Side chains at the interface of a minibinder and a clostridial regulator

The starting design is a 72-residue helical minibinder that rests mainly on its third helix against the target, a winged helix-turn-helix transcriptional regulator from Clostridium. All structures and binding outcomes described here come from computation, not from experiment.

Target sequence: MNQQLTNYAEEFVDIFRSLHKSFKSHIIKEACNYGFTVPQVLLMHELYHNPGITLNELSKKLSLSKSTVSGIIDRLEKNEYIVKEIPEENRRIVKISLSEKALKHQKWINNIKTQHLSELFNKLGLEETEKIIDAFRKLNDVVTTYNENN

Starting binder sequence: SMSFSEKANRVLRMAYGLAKNNDDDRAREVLSEAESVYEEISESDDEDKPELAELAQEAIDYAKSFLRLSNL

In silico complex, binder last:
Amino acid sequence: MNQQLTNYAEEFVDIFRSLHKSFKSHIIKEACNYGFTVPQVLLMHELYHNPGITLNELSKKLSLSKSTVSGIIDRLEKNEYIVKEIPEENRRIVKISLSEKALKHQKWINNIKTQHLSELFNKLGLEETEKIIDAFRKLNDVVTTYNENN
Amino acid sequence: SMSFSEKANRVLRMAYGLAKNNDDDRAREVLSEAESVYEEISESDDEDKPELAELAQEAIDYAKSFLRLSNL
């Protein structure tokens, strides 16, 4: 393998790790500014995509213990971020959904990576950003071709 | 040596500290330590085993949540 390409691959891995850390740091900071813990953000994100999910299903999807999930649900319910529903056909089931109050916050959570990237791209400017996007498109085409042939 | 209560509370404090130190390597370290403490407590005959195991489980879940944050 070309040694120069190997050196670039090592550099790319380091850059990717740095960007990933920046995204997670931004998410943590924004959650904290809105008064949410990280487990709360994860749970709200899952409820956004799976309204009416049960506690057992939610615990399984998040790979968190039922006691942790139940505690998060209780705290979110007290702050009116959660709506619980009991279906007529099976009153032993409690279905959990986000309230309208919570949905305002969940929209920014779903866009948080894009908002962070937009801020970074604004610092670079349009011309440099277009070069980066073009390079990533080329890499993505190579990745797609590789996965189809392997 | 540290009691099970001291170990459980230590890993819980480490897990809560992840909010101040955003690092996947650190979160994996905290997760591994919390899992080890949970296992030690589970294998013990400590009178407070259920409560202490729950503290260690909370640390595990908190660390897992930081690692899963990239899935947003």

Near the binder's C-terminus, F66, R68, L69 and L72 cover a largely hydrophobic surface that includes the target's I27, I28, V38 and L42. Earlier in the same helix, the binder's Y62 and S65 lie against the target's P39, while D61 hydrogen bonds to the target's S65 and T68. Elsewhere, the binder's N22 bonds to the backbone of the target's K21, and its D24 forms a salt bridge with the target's K24. Each design is made from, and compared with, the best one so far, called the current lead. At first this is the starting design.

We begin with F66E. The binder's F66, in helix 3, packs against the target's I28 and V38, and its backbone hydrogen bonds to the target's K24. For the F66E variant, the predicted affinity declines. No reliable pose emerges, so there are no new contacts to read. A likely reason is that glutamate is costly to strip of water and makes a poor substitute for an aromatic ring beside hydrocarbon side chains.

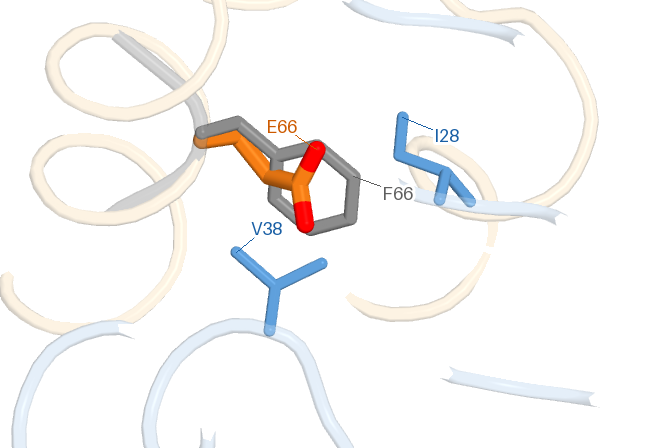
F66E is overlaid on the earlier design's pose near the target's I28 and V38, with the old side chain gray, the new one orange and target residues blue. Each close-up shows one of several predicted models, with close polar atoms joined by dashes; the text follows the consensus of the predictions, so the two can differ.

F66H puts a different ring against the same target residues, I28 and V38. In the model, F66H appears to impair binding, and the binder's placement is again uncertain. Histidine is flat like phenylalanine, but smaller and much more polar. Together with the glutamate result, this suggests that the site favors a nonpolar surface, and that a ring alone is not enough.

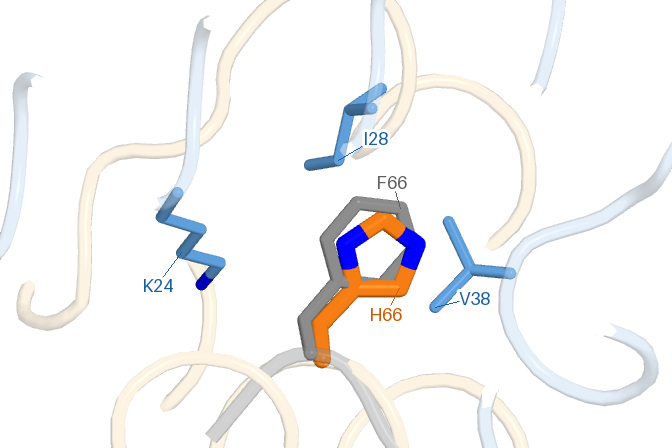
F66H is shown with the target's K24, I28 and V38.

A19K moves to helix 1, where the binder's A19 only grazes the target's I28. In this binder, A19K is predicted to reduce binding. The complex has no dependable pose. One possibility is that lysine's positive charge sits poorly beside a nonpolar patch on a target helix that already carries several lysines.

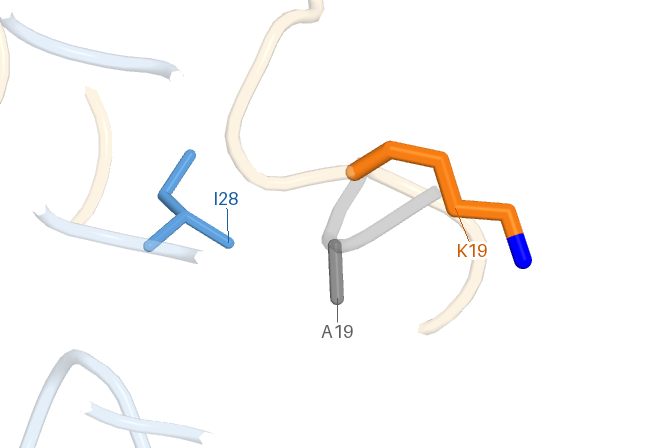
A19K is overlaid on the earlier design's pose beside the target's I28.

The next design pairs F66L with S70D, both in helix 3. F66 covers the target's I28 and V38, and the backbone of S70 hydrogen bonds to the target's K113. Compared with the current lead, the pair is predicted to reduce affinity. The model cannot place the binder with confidence. Leucine may cover the patch less fully than phenylalanine, or aspartate may be awkward at the interface, but the two effects cannot be separated.

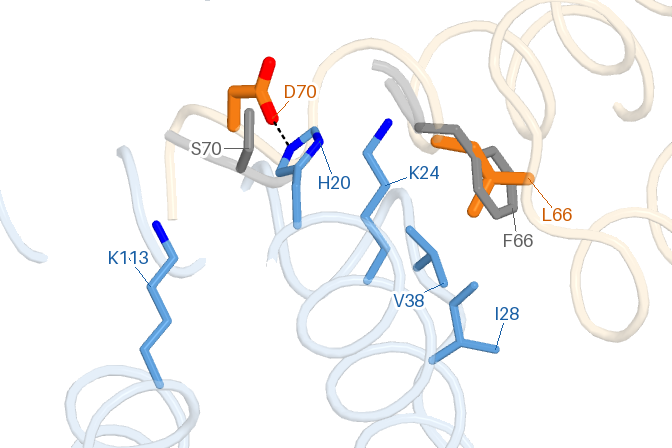
F66L and S70D are shown with the target's H20, K24, I28, V38 and K113.

A19Q returns to the alanine that lightly brushes the target's I28. Set against the current lead, this variant's predicted binding is judged about equivalent, and the edit is not kept. Q19 reaches the target's C32. Evidently a longer side chain can fit here, which makes charge a more plausible explanation than size alone for the lysine result. Notice also that a new contact need not bring a gain.

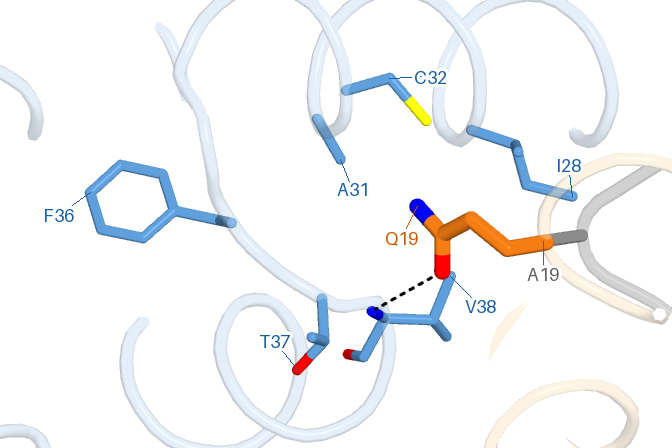
A19Q is shown with the target's I28, A31, C32, F36, T37 and V38.

E54K, R68M and L72K come together. The binder's E54, in helix 3, is at the edge of contact with the target's S67. R68 lies against the target's L42 and L62 and hydrogen bonds to the backbone of its K61 and L62. The terminal L72 touches the target's I27, L42 and H45, with a backbone bond to K113. This variant is dropped, as it is predicted to bind worse. No trustworthy pose is found. Methionine cannot supply arginine's side-chain hydrogen bonds, and lysine at 72 brings charge to a mostly nonpolar site. Either could matter, as could the charge reversal at 54.

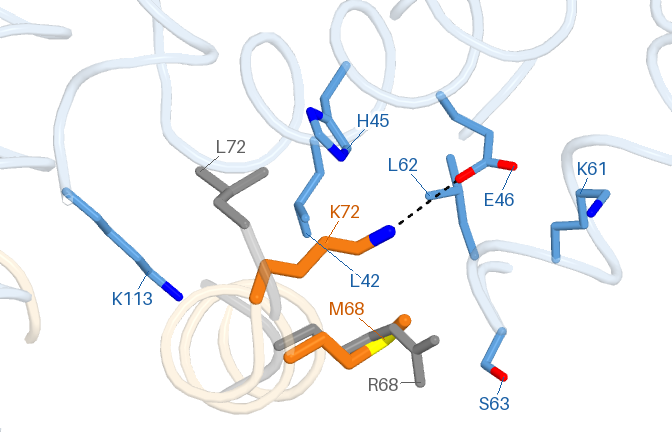
L72K and R68M are shown with the target's L42, H45, E46, K61, L62, S63 and K113.

Another design combines D24N, S65L and L72S. The binder's D24, in helix 2, makes the salt bridge to the target's K24; its S65 rests on the target's P39; and L72 lies against the target's I27, L42 and H45. For this variant, the computed affinity declines, and the pose is unresolved. Asparagine gives up the charge pairing, leucine may crowd the proline, and serine removes most of the terminal hydrophobic surface. We cannot tell which matters most.

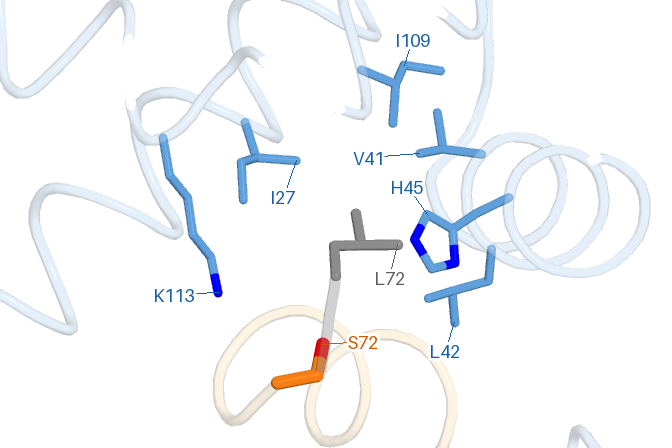
L72S is overlaid on the earlier design's pose among the target's I27, V41, L42, H45, I109 and K113.

Now consider A19P with L69I. A19 has its glancing contact with the target's I28, while L69, in helix 3, packs against the target's K24, I28 and V38. The pair appears to improve binding in the model, and this design becomes the current lead. P19 still only skims I28. I69 keeps K24 and V38, leaves I28, and reaches the target's I27, V41 and L42. The binder's F66 and S70 now also lean on K24, although F66 loses V38. Isoleucine branches closer to the backbone than leucine and may fit this hydrophobic surface more closely, but neither edit is tested alone, so the credit belongs to the pair.

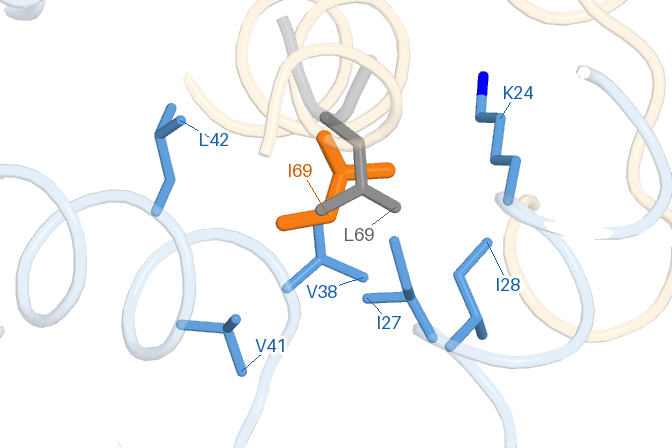
L69I is shown with the target's K24, I27, I28, V38, V41 and L42.

D24S, E54D and Q57H alter polar contacts. In the current lead, the binder's D24 pairs with the target's K24, E54 hydrogen bonds to the target's S67, and Q57, in helix 3, lies against the target's S65. In this binder, the combination is predicted to reduce binding sharply. The model offers no convincing arrangement of the complex. Serine cannot make the salt bridge, aspartate has less reach than glutamate, and histidine is more rigid than glutamine. Both designs that remove D24 fare poorly, which suggests that its charge is useful, though each carries other edits.

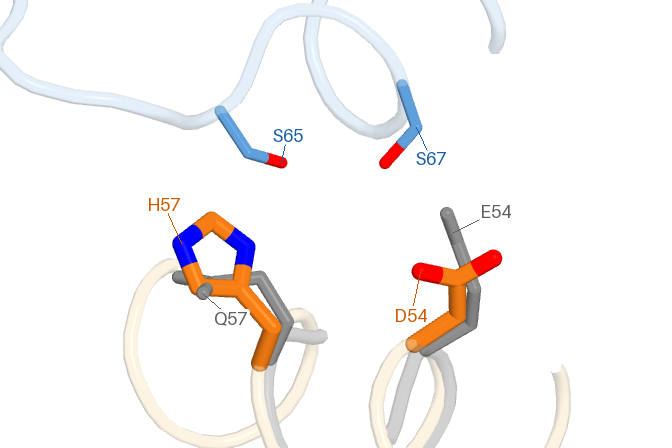
Q57H and E54D are overlaid on the earlier design's pose near the target's S65 and S67.

A59G, Y62W and N71D all lie in helix 3. The binder's Y62 packs against the target's P39, whereas A59 and N71 have no persistent contact with the target. Relative to the current lead, these edits are predicted to enhance affinity, and all are carried forward. W62 keeps P39 and extends to the target's T37, D71 just brushes the target's K113, and G59 remains out of contact. Aromatic rings pack well against proline, so the broader tryptophan is a plausible contributor, as is an acid near a lysine. Their individual shares are unknown.

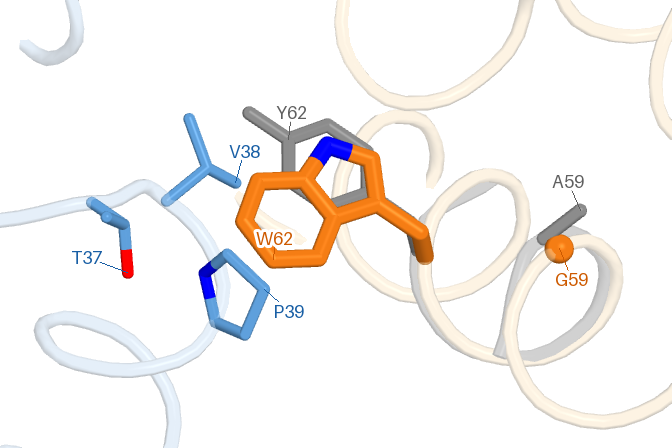
Y62W and A59G are shown with the target's T37, V38 and P39.

S65A removes the hydroxyl from the helix 3 serine that rests on the target's P39. Weighed against the current lead, the variant's predicted binding is judged better, and it takes over as the lead. A65 touches the same proline, so the explanation probably lies in the nature of the contact. A methyl group suits a nonpolar ring better than a hydroxyl does, and alanine also favors helix formation. The earlier design containing S65L hints that extra bulk is unwelcome, without isolating it.

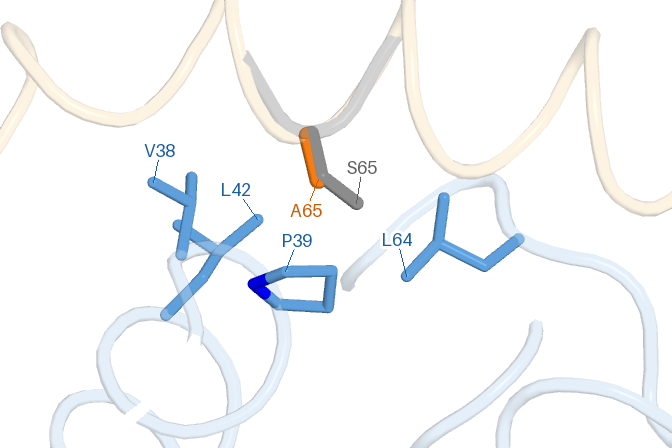
S65A is shown with the target's V38, P39, L42 and L64.

Q57L replaces the binder's glutamine that lies against the target's S65. This one is a drop, with weaker predicted binding. L57 still touches that serine, and the binder's E54 picks up a hydrogen bond to the target's S67, so the contacts do not explain the decline. Perhaps glutamine simply suits this polar edge of the site better than leucine.

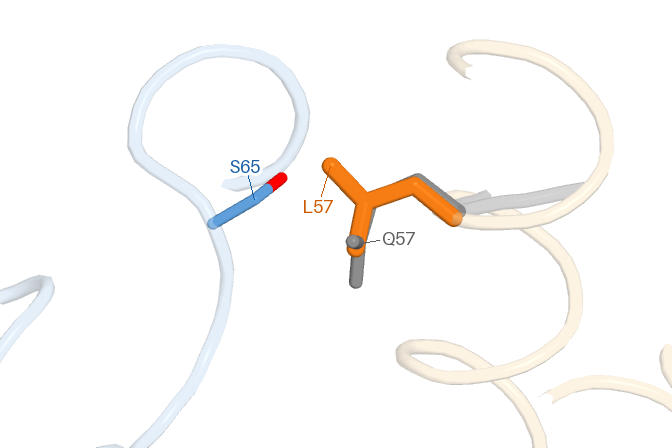
Q57L is shown beside the target's S65.

S70L changes a serine near the end of helix 3 that, in the current lead, hydrogen bonds to the target's H20 and packs against H20 and K24. For the S70L variant, the modelled affinity declines. L70 touches the target's H20, F23 and K24 and makes a backbone bond to K113, and the binder's L72 gains the target's L42. However, the bond to H20 disappears, P19 loses the target's V38, and N22 loses a backbone bond to the target's K21. The larger side chain may be shifting the binder, buying local packing at the expense of contacts elsewhere.

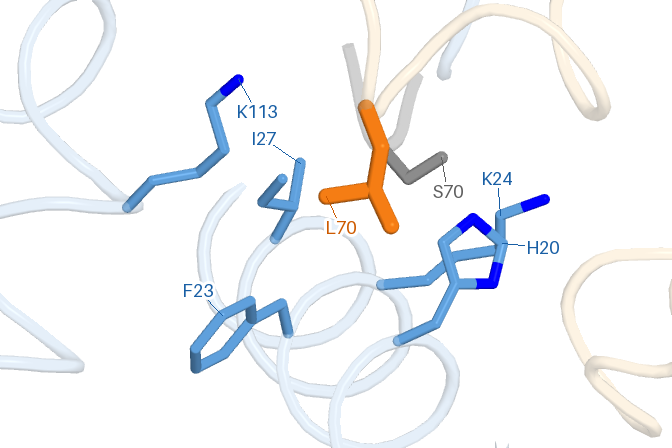
S70L is shown with the target's H20, F23, K24, I27 and K113.

P19I edits the helix 1 proline, which in the current lead sits against the target's V38. By prediction, P19I appears to impair binding, so proline stays. I19 packs against the target's I28 instead. The V38 contact may be the more useful one, or proline's constrained backbone may help position this part of the binder. Since glutamine was tolerated here in place of alanine, size alone is an unlikely explanation.

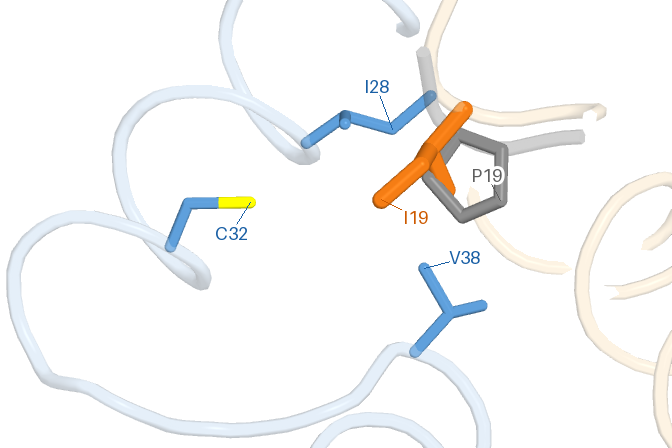
P19I is shown with the target's I28, C32 and V38.

S70G removes the side chain of the serine that bonds to the target's H20 and lies against H20 and K24. In this binder, S70G is predicted to boost binding, and it joins the current lead. G70 hydrogen bonds to H20 through its backbone, and the binder's D71 gains its own bond to that histidine. Glycine probably lets the end of the helix approach the target more closely or adopt a better angle. That reading also fits leucine's poorer showing here.

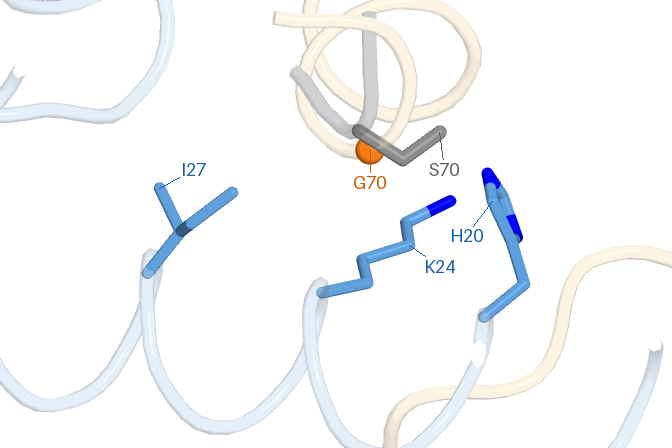
S70G is shown with the target's H20, K24 and I27.

I69M replaces the isoleucine that packs against the target's K24, I27, V38, V41 and L42. Compared with the current lead, I69M is predicted to reduce affinity. M69 keeps those neighbors except L42, and the binder's D71 loses its bond to the target's H20. Methionine is hydrophobic too, but it is unbranched and flexible, and it may seat the end of the helix less firmly.

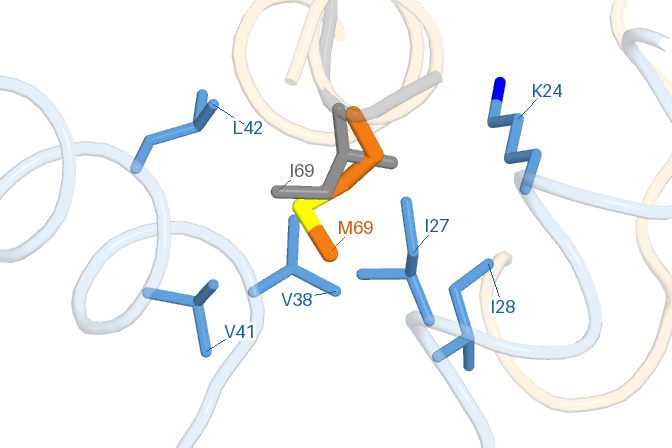
I69M is shown with the target's K24, I27, I28, V38, V41 and L42.

L72I changes the binder's terminal residue, which now touches the target's I27 and H45 and bonds through its backbone to K113. Against the current lead, the variant's predicted binding is judged better, and the edit is kept. I72 has the same partners, so the contacts do not account for the gain. A subtly closer fit of the isomeric side chain is one possibility.

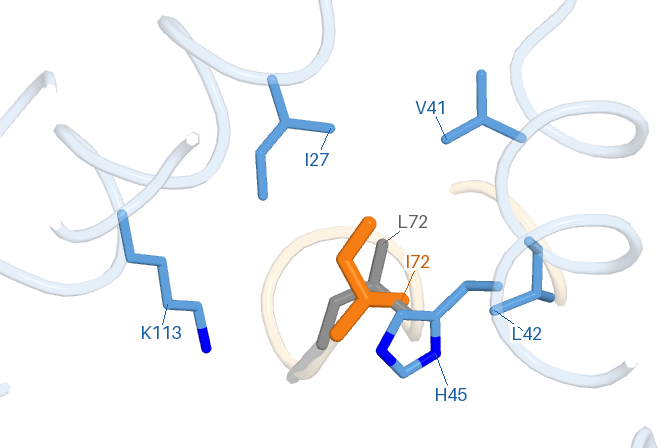
L72I is shown with the target's I27, V41, L42, H45 and K113.

This design is the best overall. It carries A19P, A59G, Y62W, S65A, L69I, S70G, N71D and L72I, has a confidently modelled interface, and is predicted to bind far better than the starting design.

Final binder sequence: SMSFSEKANRVLRMAYGLPKNNDDDRAREVLSEAESVYEEISESDDEDKPELAELAQEGIDWAKAFLRIGDI

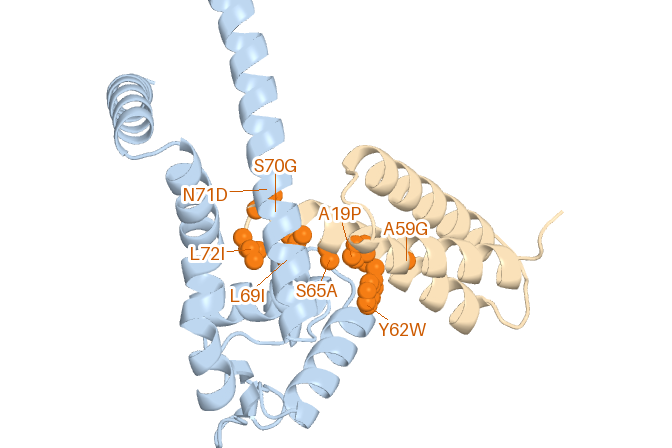
The whole final complex is shown with the target pale blue, the binder pale orange and the side chains that differ from the start as orange spheres.

For this target, the predictions favor a closely fitted hydrophobic face on helix 3. The binder's F66 covers the target's K24 and I28, I69 spans its I27, I28, V38, V41 and L42, and I72 meets its I27 and H45. The target's P39 appears well served by a broad aromatic at binder position 62 and a small nonpolar residue at 65. Glycine is favored at 70, letting the backbone and neighboring D71 bond to the target's H20, and proline does better than isoleucine at 19.

Around that face, the favored designs retain the binder's N22, D24, Q57, D61, K64 and R68, which provide a salt bridge, hydrogen bonds and packing at the polar rim, although most are not tested individually. The predictions argue against glutamate or histidine at 66, lysine at 19, leucine at 57 or 70, and methionine at 69. On the weaker evidence of combined edits, they also discourage removing the charge at 24 or 68, adding bulk at 65, or making 72 polar.